# A nanobody against a FeoA family protein from Nostocales

The surface covered by the nanobody on this FeoA family protein from Nostocales takes in one face of a helix, neighbouring β-strands and short stretches of loop. All structures described here are computed, as is every verdict on whether a mutation strengthens binding, weakens it or leaves it alone; nothing was measured.

Target: MFTPFSFTGCSLELLKPGEKGIIISCKTQDESIRKKLISMGITTGNSIILEQQFPSLIVKFNNISMTIDRQTARAIYVRVVDG

Starting nanobody: QVQLQESGGGLVQAGGSLRLSCAASERISSLYAMGWFRQGPGKEREFAAAINLSGDTLYYADSVKGRFTISRDNDKNTVYLQMNSLKPDDTAVYYCAARKDWSGLPPFTAKSYDYWGQGTQVTVSS

The two are predicted to dock like this:
Amino acid sequence: MFTPFSFTGCSLELLKPGEKGIIISCKTQDESIRKKLISMGITTGNSIILEQQFPSLIVKFNNISMTIDRQTARAIYVRVVDG
Amino acid sequence: QVQLQESGGGLVQAGGSLRLSCAASERISSLYAMGWFRQGPGKEREFAAAINLSGDTLYYADSVKGRFTISRDNDKNTVYLQMNSLKPDDTAVYYCAARKDWSGLPPFTAKSYDYWGQGTQVTVSS
Repeated sequence: MFTPFSFTGCSLELLKPGEKGIIISCKTQDESIRKKLISMGITTGNSIILEQQFPSLIVKFNNISMTIDRQTARAIYVRVVDG
Repeated sequence: QVQLQESGGGLVQAGGSLRLSCAASERISSLYAMGWFRQGPGKEREFAAAINLSGDTLYYADSVKGRFTISRDNDKNTVYLQMNSLKPDDTAVYYCAARKDWSGLPPFTAKSYDYWGQGTQVTVSS
């Protein structure tokens, strides 16, 4: 498992199903994506699990499963933690 | 003022299915979010499912994930909750809720909703 990714992180979009990450940053210049992240309650320091990659991305955050489009997932950077 | 009318509740045996409908008094494409909350006997109201209507983000409580599906029909101004594999613990009054404008509050939080329907009873027998 990778703990050395703590400096740069990995995009949430790239996680495999079942992988857990700690959100370290959210990076976007798109106002609509920024508003979506706020509404989803996505915040740094919290854990997030990728539940499904295909056919669409599903994540679990705060015991809520939510669909997430790939552009929004790309904006979320995580440090992958050992399973 | 948004008015919401739930329908589709009833009595069903465990393992069965129901589809709830929530008709809105204005175009749902102009609303920010709609959601379903439920209150079982002697329990506090809890979140079940929601949809962000501007981007079709779907939200499900852990207790209903994989069994319930929220969807919408803009032409009928209606949001649906398809409930499959029903369990006795799903017995509750189901309330539709709506929020007109964007806010910083998540759609799975009851505080984020300004408009509520009167509720429809779902009873799941064994």

Residues are numbered sequentially along each chain, without an antibody numbering scheme. At the outset, the binder's Leu58 and Tyr60 form backbone hydrogen bonds with the target's strand at Thr67 and Ser65, while its Asp62 and Lys65 form salt bridges with the target's Lys60 and Glu51. Its Trp102 lies against the target helix. Each trial mutates the best design so far, called the working design, and is compared with it.

## CDR3 and the CDR2 strand

The first trial, F108T, replaces a CDR3 phenylalanine that rests on the target's Ile64. The modelled interaction gets weaker. Threonine still reaches Ile64, but its small, partly polar side chain probably covers that hydrophobic surface less well than a ring.

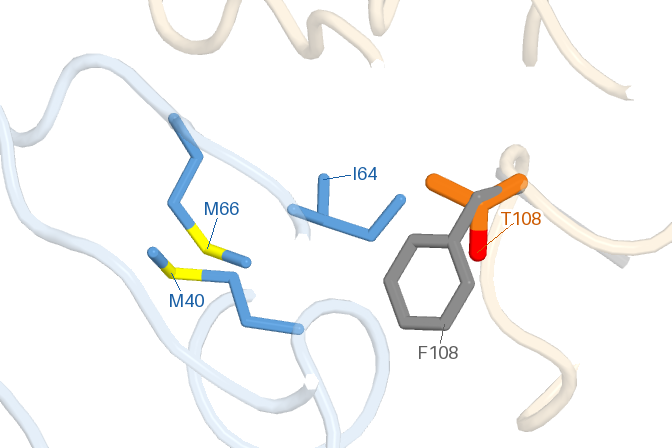
F108T near the target's Met40, Ile64 and Met66, with the old side chain gray, the new one orange and target residues blue. In every panel, a dashed line is a polar contact in that particular model; the text counts only contacts that most of the models share.

G104I adds a side chain to a CDR3 glycine that only grazes the target's Ile38. The ranking is essentially unchanged, so glycine stays. The isoleucine does settle against Ile38, but this hydrophobic contact brings no evident benefit.

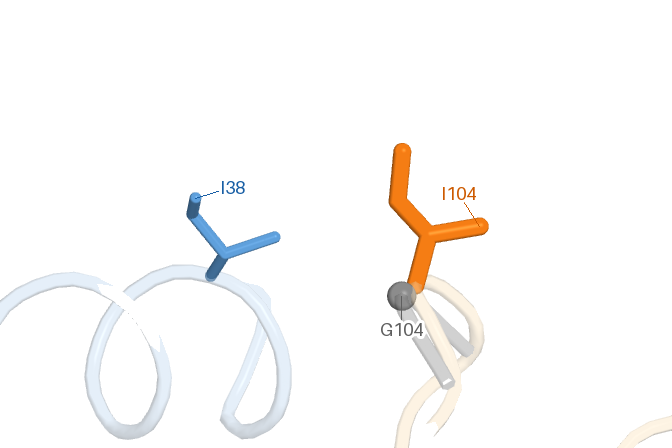
G104I beside the target's Ile38.

In CDR2, L58P alters a residue that lies against the target's Thr67 and hydrogen-bonds to it, backbone to backbone. The variant ranks far lower and cannot be placed reliably on the target. Proline lacks an amide hydrogen and restricts the backbone, so it probably disrupts the pairing of the two strands.

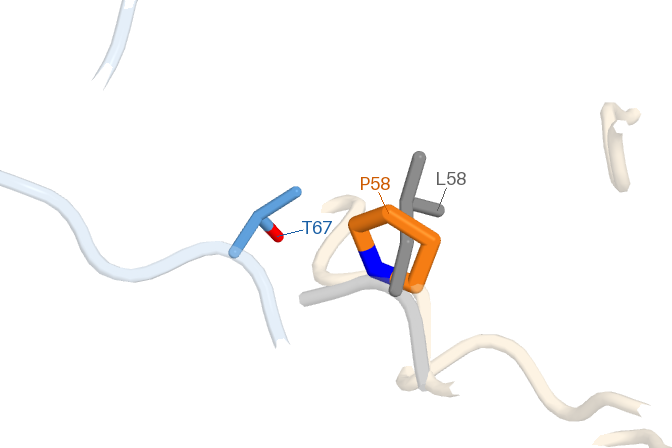
L58P with the target's Thr67, the variant superimposed on the earlier design's pose.

## Around the target's Ser39 and Met40

P107Y replaces a CDR3 proline in marginal contact with the target's Ser39. The modelled interaction becomes much weaker. Tyrosine lies against Ser39 and forms a backbone hydrogen bond with it, and the binder's Pro106 meets the target's Gly41, but the binder's Tyr32 loses its bond to Ser39. The added contacts may not repay the loss of a proline that shapes the loop.

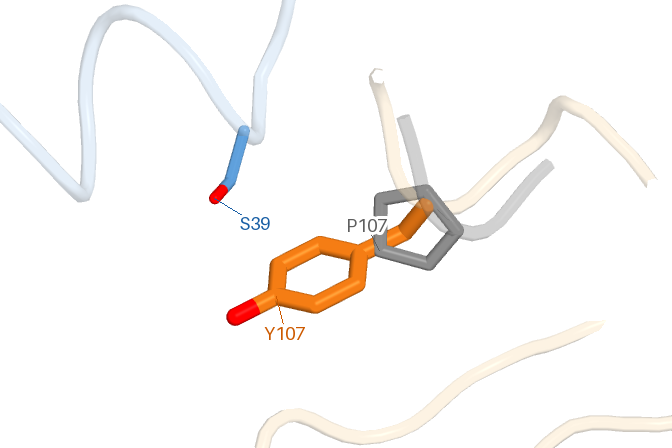
P107Y next to the target's Ser39.

The adjacent proline, which brushes the target's Ser39 and Gly41, becomes tyrosine in P106Y. This design ranks far lower, and no dependable binding arrangement emerges. A large ring may not fit here, or the loop may need the proline's rigidity.

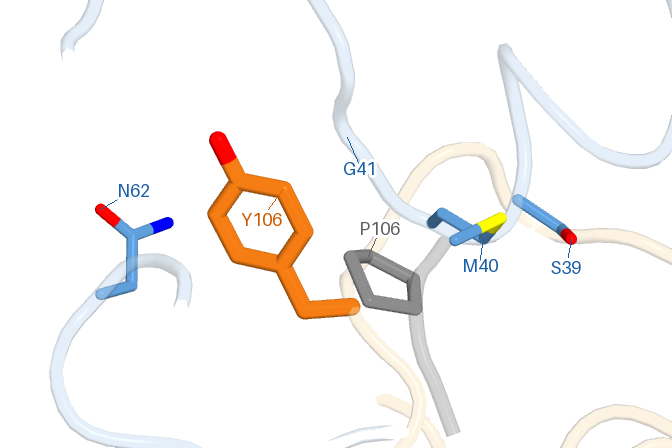
P106Y among the target's Ser39, Met40, Gly41 and Asn62.

P106D puts a small acidic residue in place of that same lightly touching proline. The modelled interaction weakens sharply, again without a well-defined complex. Since two such different replacements fare alike, the loss of proline is a likelier cause than bulk alone.

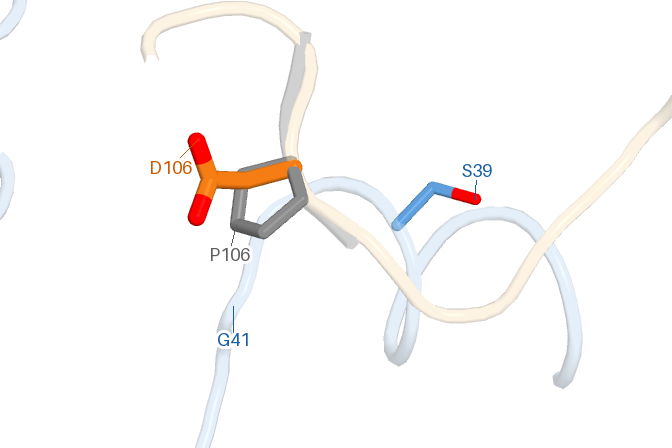
P106D near the target's Ser39 and Gly41.

In CDR1, Y32F removes the hydroxyl from a tyrosine that hydrogen-bonds to the target's Ser39. The variant ranks about level with the working design, which keeps its tyrosine. The ring now rests on Ser39, and elsewhere the binder's Lys65 loses its packing against the target's Glu51. The hydrogen bond appears dispensable, at least while a ring remains.

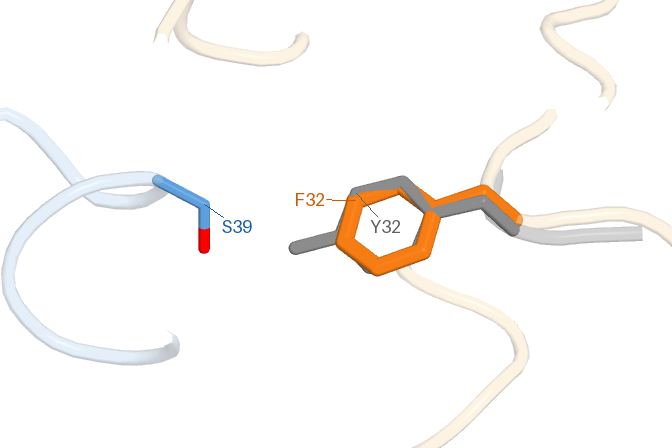
Y32F beside the target's Ser39.

Y59E exchanges a CDR2 tyrosine that lies across the target's Met40, Ile64 and Met66. A steep fall in rank follows, and the nanobody's placement becomes uncertain. Glutamate would remove the aromatic cover and bring a charge against three hydrophobic side chains, a likely reason for the decline.

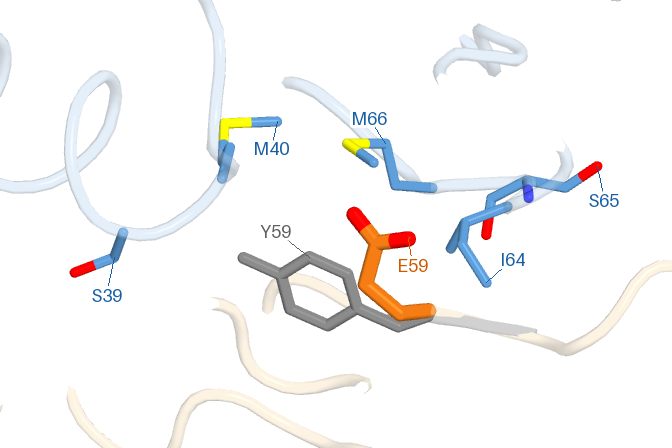
Y59E superimposed on the earlier design's pose, with the target's Met40, Ile64, Met66 and their neighbours.

Back in CDR3, S103P replaces a serine that just reaches the target's Ser39. The modelled interaction gets weaker. The new proline has no lasting target contact, the binder's Pro106 moves against the target's Met40, and its Tyr32 loses the bond to Ser39. These shifts suggest a slightly reshaped loop.

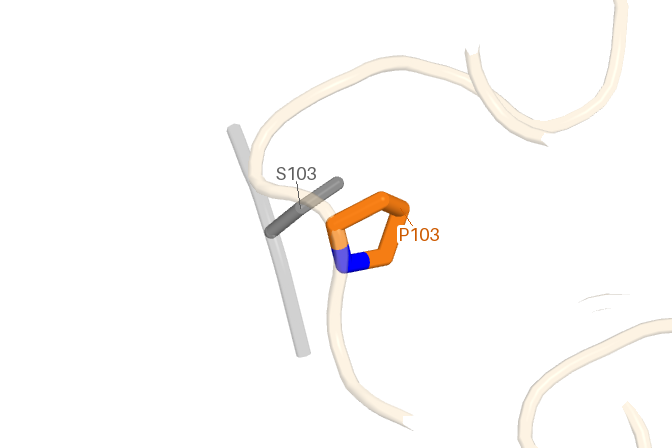
Close-up of S103P, with no target residue near enough to be drawn.

T57K lengthens a CDR2 threonine that lightly contacts the target's Lys36, Met40 and Thr67. It ranks far lower and yields no trustworthy model of the complex. Crowding beside the paired strands could be responsible, as could repulsion from Lys36.

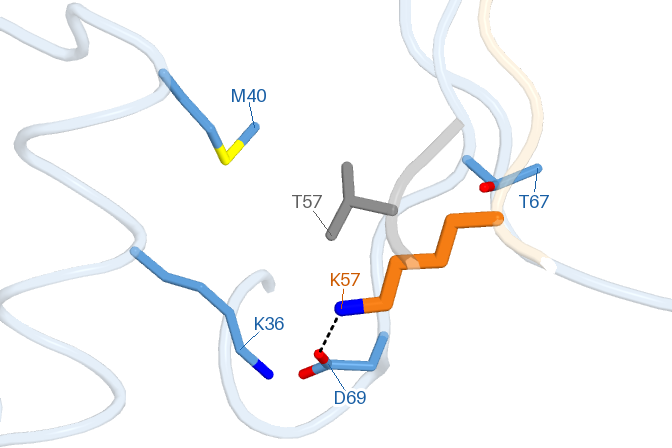
T57K among the target's Lys36, Met40, Thr67 and Asp69.

## The helix face and the hydrophobic patch

With the starting sequence still the working design, G104R changes the glycine that skims the target's Ile38. The modelled interaction gets stronger, and the mutation is carried forward. Arginine itself makes only faint contact with Ile38 and Ser39, but the binder's Trp102 gains a hydrogen bond to the backbone of the target's Lys35 and packs against Ser39. The benefit may be indirect, through better seating of the tryptophan, a change not seen with isoleucine.

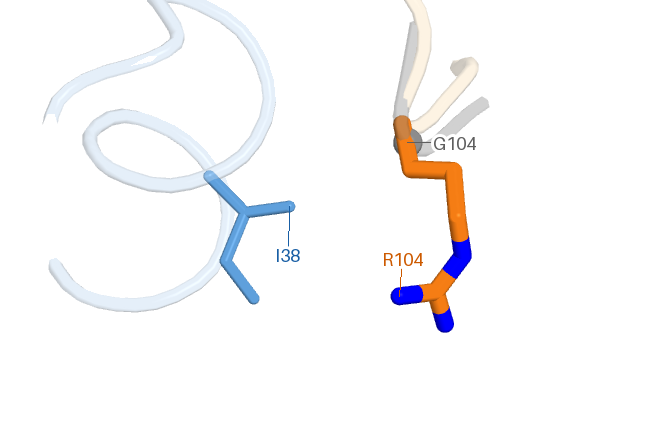
G104R beside the target's Ile38.

Y59R puts a positive charge in place of the tyrosine covering the target's Met40, Ile64 and Met66. The design ranks far lower, with no reliably defined position on the target. Both charges have now fared badly here, which suggests that the patch needs an uncharged, probably aromatic, partner.

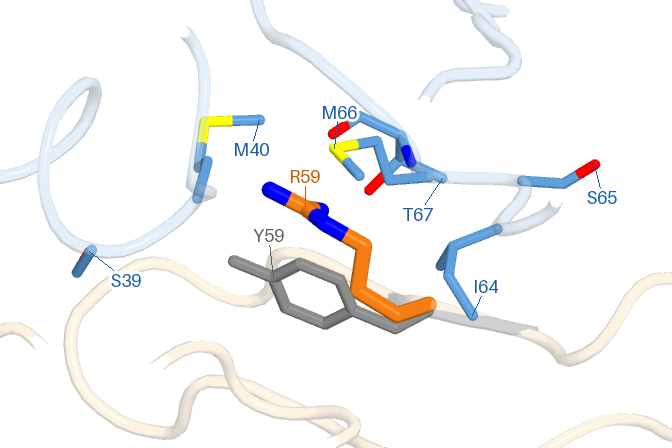
Y59R superimposed on the earlier design's pose, with the target's Ser39, Met40 and Ile64 through Thr67.

P106I substitutes a branched hydrophobic residue for the proline, now in slight contact with the target's Ser39, Met40 and Gly41. The modelled interaction is much weaker. Isoleucine rests on Ser39, and the binder's Asp56 and Phe108 reach the target's Thr67 and Met66 respectively, but Trp102 loses both recently gained contacts. Aromatic, acidic and aliphatic replacements all rank far lower, pointing to a role for proline in holding the loop's shape.

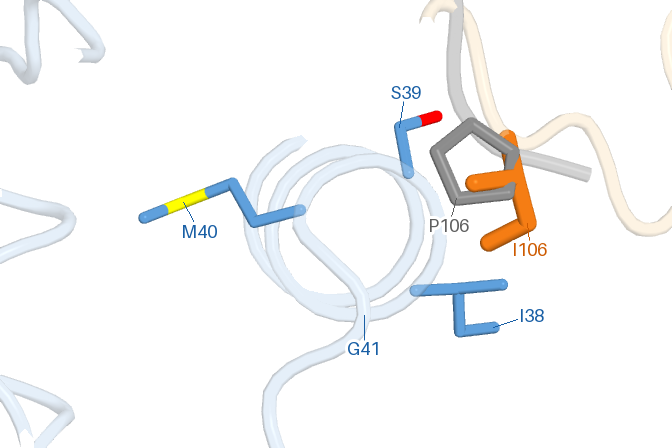
P106I alongside the target's Ile38, Ser39, Met40 and Gly41.

S103N enlarges the serine at the fringe of the target's Ser39. The variant ranks lower. It gains a backbone hydrogen bond to Ser39, so the contacts do not explain the result.

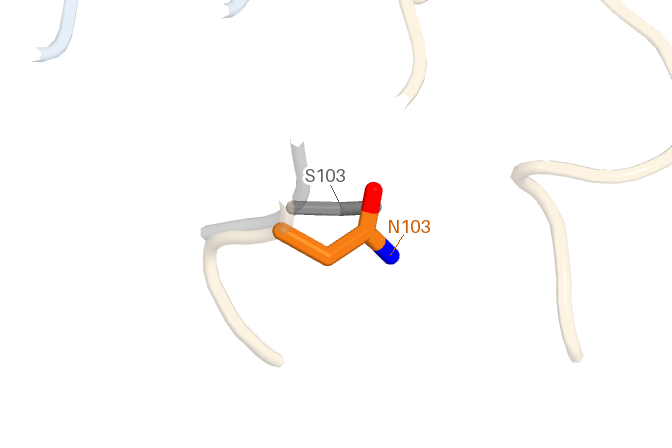
Close-up of S103N, with no target residue within drawing range.

F108Y adds a hydroxyl to the ring resting on the target's Ile64. This ranks higher and joins G104R in the working design. Tyrosine keeps the Ile64 contact, packs against the target's Met40 and hydrogen-bonds to that residue's backbone. It probably suits the site by combining a hydrophobic ring with a well-placed polar tip.

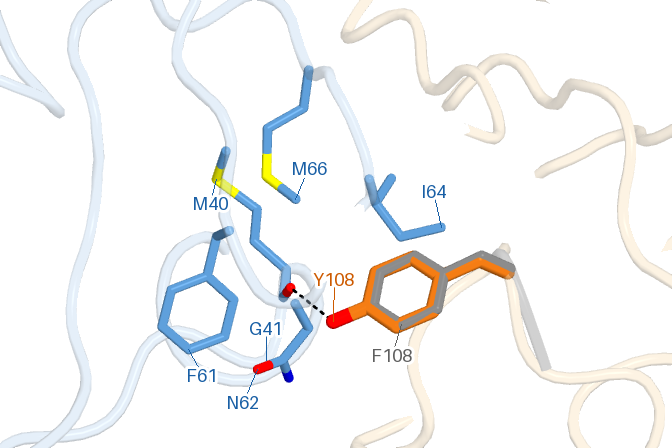
F108Y with the target's Met40, Ile64, Met66 and surrounding residues.

R104W replaces the arginine that lightly touches the target's Ile38 and Ser39. The modelled interaction gets weaker. Tryptophan lies against Ile38, and the binder's Asp56 gains a salt bridge to the target's Lys36. However, the binder's Tyr32 loses its bond to Ser39, and Trp102 loses the contacts that came with arginine. As with isoleucine, covering Ile38 seems to matter less than how Trp102 sits.

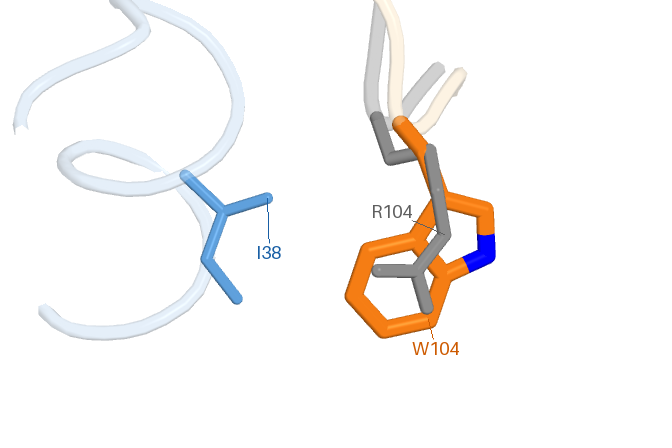
R104W beside the target's Ile38.

Y108W enlarges the ring that contacts the target's Met40 and Ile64 and bonds to the Met40 backbone. The rank drops steeply. Tryptophan touches Met40, Ile64 and Met66 but lacks that hydrogen bond. Around the target's Ser39, the binder's Trp102 and Ser103 gain hydrogen bonds, while Tyr32 loses its own and Trp102 loses its packing. The larger ring probably displaces the loop, making fit more important than size.

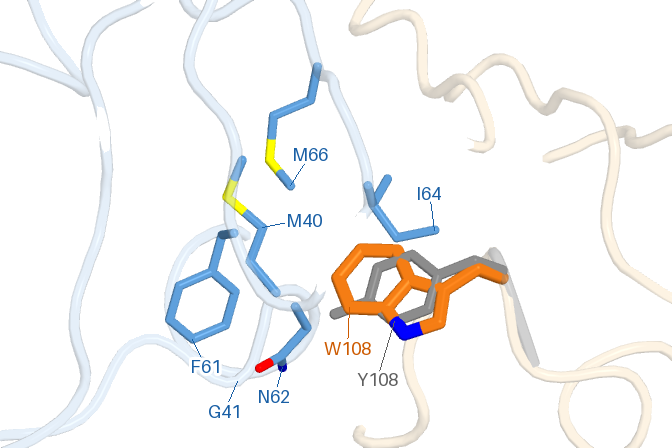
Y108W with the target's Met40, Ile64, Met66 and surrounding residues.

## CDR2 beside the target's Lys36

G55D changes a CDR2 glycine that has no persistent contact with the target. The modelled interaction gets stronger, and the working design takes up the mutation. Aspartate forms a salt bridge with the target's Lys36, and the binder's Pro106 settles against the target's Met40. Engaging the lysine from a previously idle position plausibly accounts for the gain.

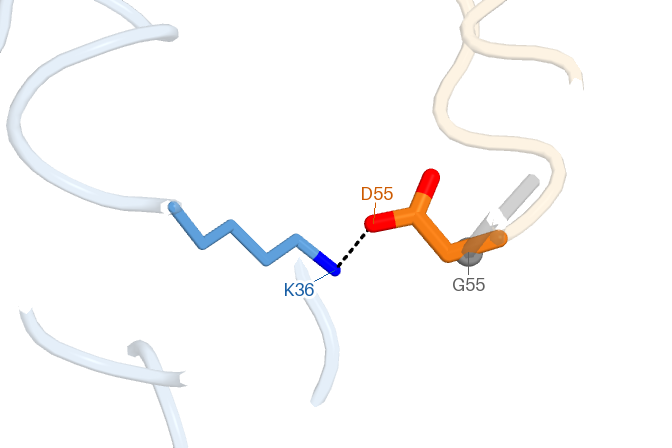
G55D beside the target's Lys36.

D55Y swaps that salt-bridging aspartate for an aromatic residue. The ranking hardly moves, and aspartate is retained. Tyrosine lies against the target's Lys36, while the binder's Pro106 shifts from the target's Met40 to Gly41 and Trp102 loses its packing on Ser39. The salt bridge therefore seems to be only one way of engaging this lysine, whose hydrocarbon stem can also support a ring.

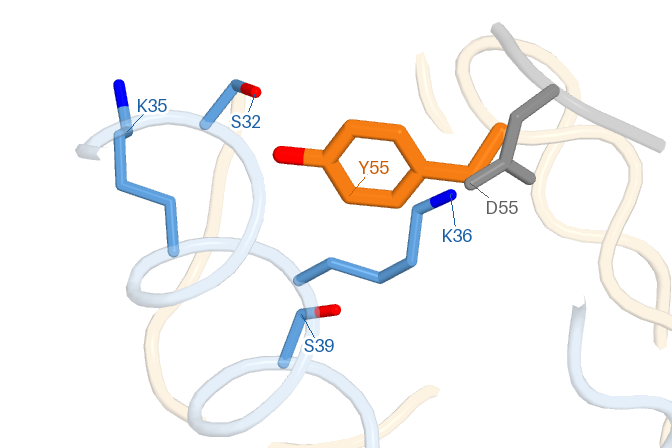
D55Y with the target's Ser32, Lys35, Lys36 and Ser39.

## The assembled interface

The best design overall carries G55D/G104R/F108Y. It ranks far higher than the starting nanobody, and its interface is predicted with confidence.

Final nanobody: QVQLQESGGGLVQAGGSLRLSCAASERISSLYAMGWFRQGPGKEREFAAAINLSDDTLYYADSVKGRFTISRDNDKNTVYLQMNSLKPDDTAVYYCAARKDWSRLPPYTAKSYDYWGQGTQVTVSS

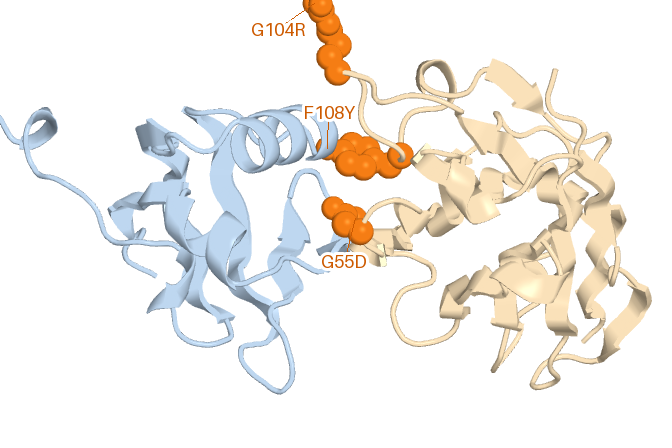
The whole final complex, with the target pale blue, the binder pale orange and side chains that differ from the start as orange spheres.

## What the target asks of a binder

The predictions favor aromatic cover for the target's Met40, Ile64 and Met66, supplied by the binder's Tyr59 and Tyr108, with its Phe47 also on Ile64. Tyrosine is the best residue tried at position 108, where it also bonds to the Met40 backbone. Alongside, the binder's Leu58 and Tyr60 pair with the target's strand, and its Asp62 and Lys65 keep salt bridges to the target's Lys60 and Glu51, although positions 60, 62 and 65 of the binder were not varied.

Against the helix, the predictions favor a well-seated Trp102 in the binder, accompanied by Ser103, Arg104 and prolines at 106 and 107. The target's Lys36 accepts aspartate or tyrosine at binder position 55 about equally, and in the final design also hydrogen-bonds to the binder's Thr57. Binder position 32 tolerates either tyrosine or phenylalanine.

The binder changes to avoid, on these predictions, are a charge at 59, proline at 58, lysine at 57, threonine or tryptophan at 108, tryptophan at 104, and replacement of Ser103, Pro106 or Pro107. Extra contacts alone are a poor guide, particularly when they appear to come at the cost of the shape of CDR3.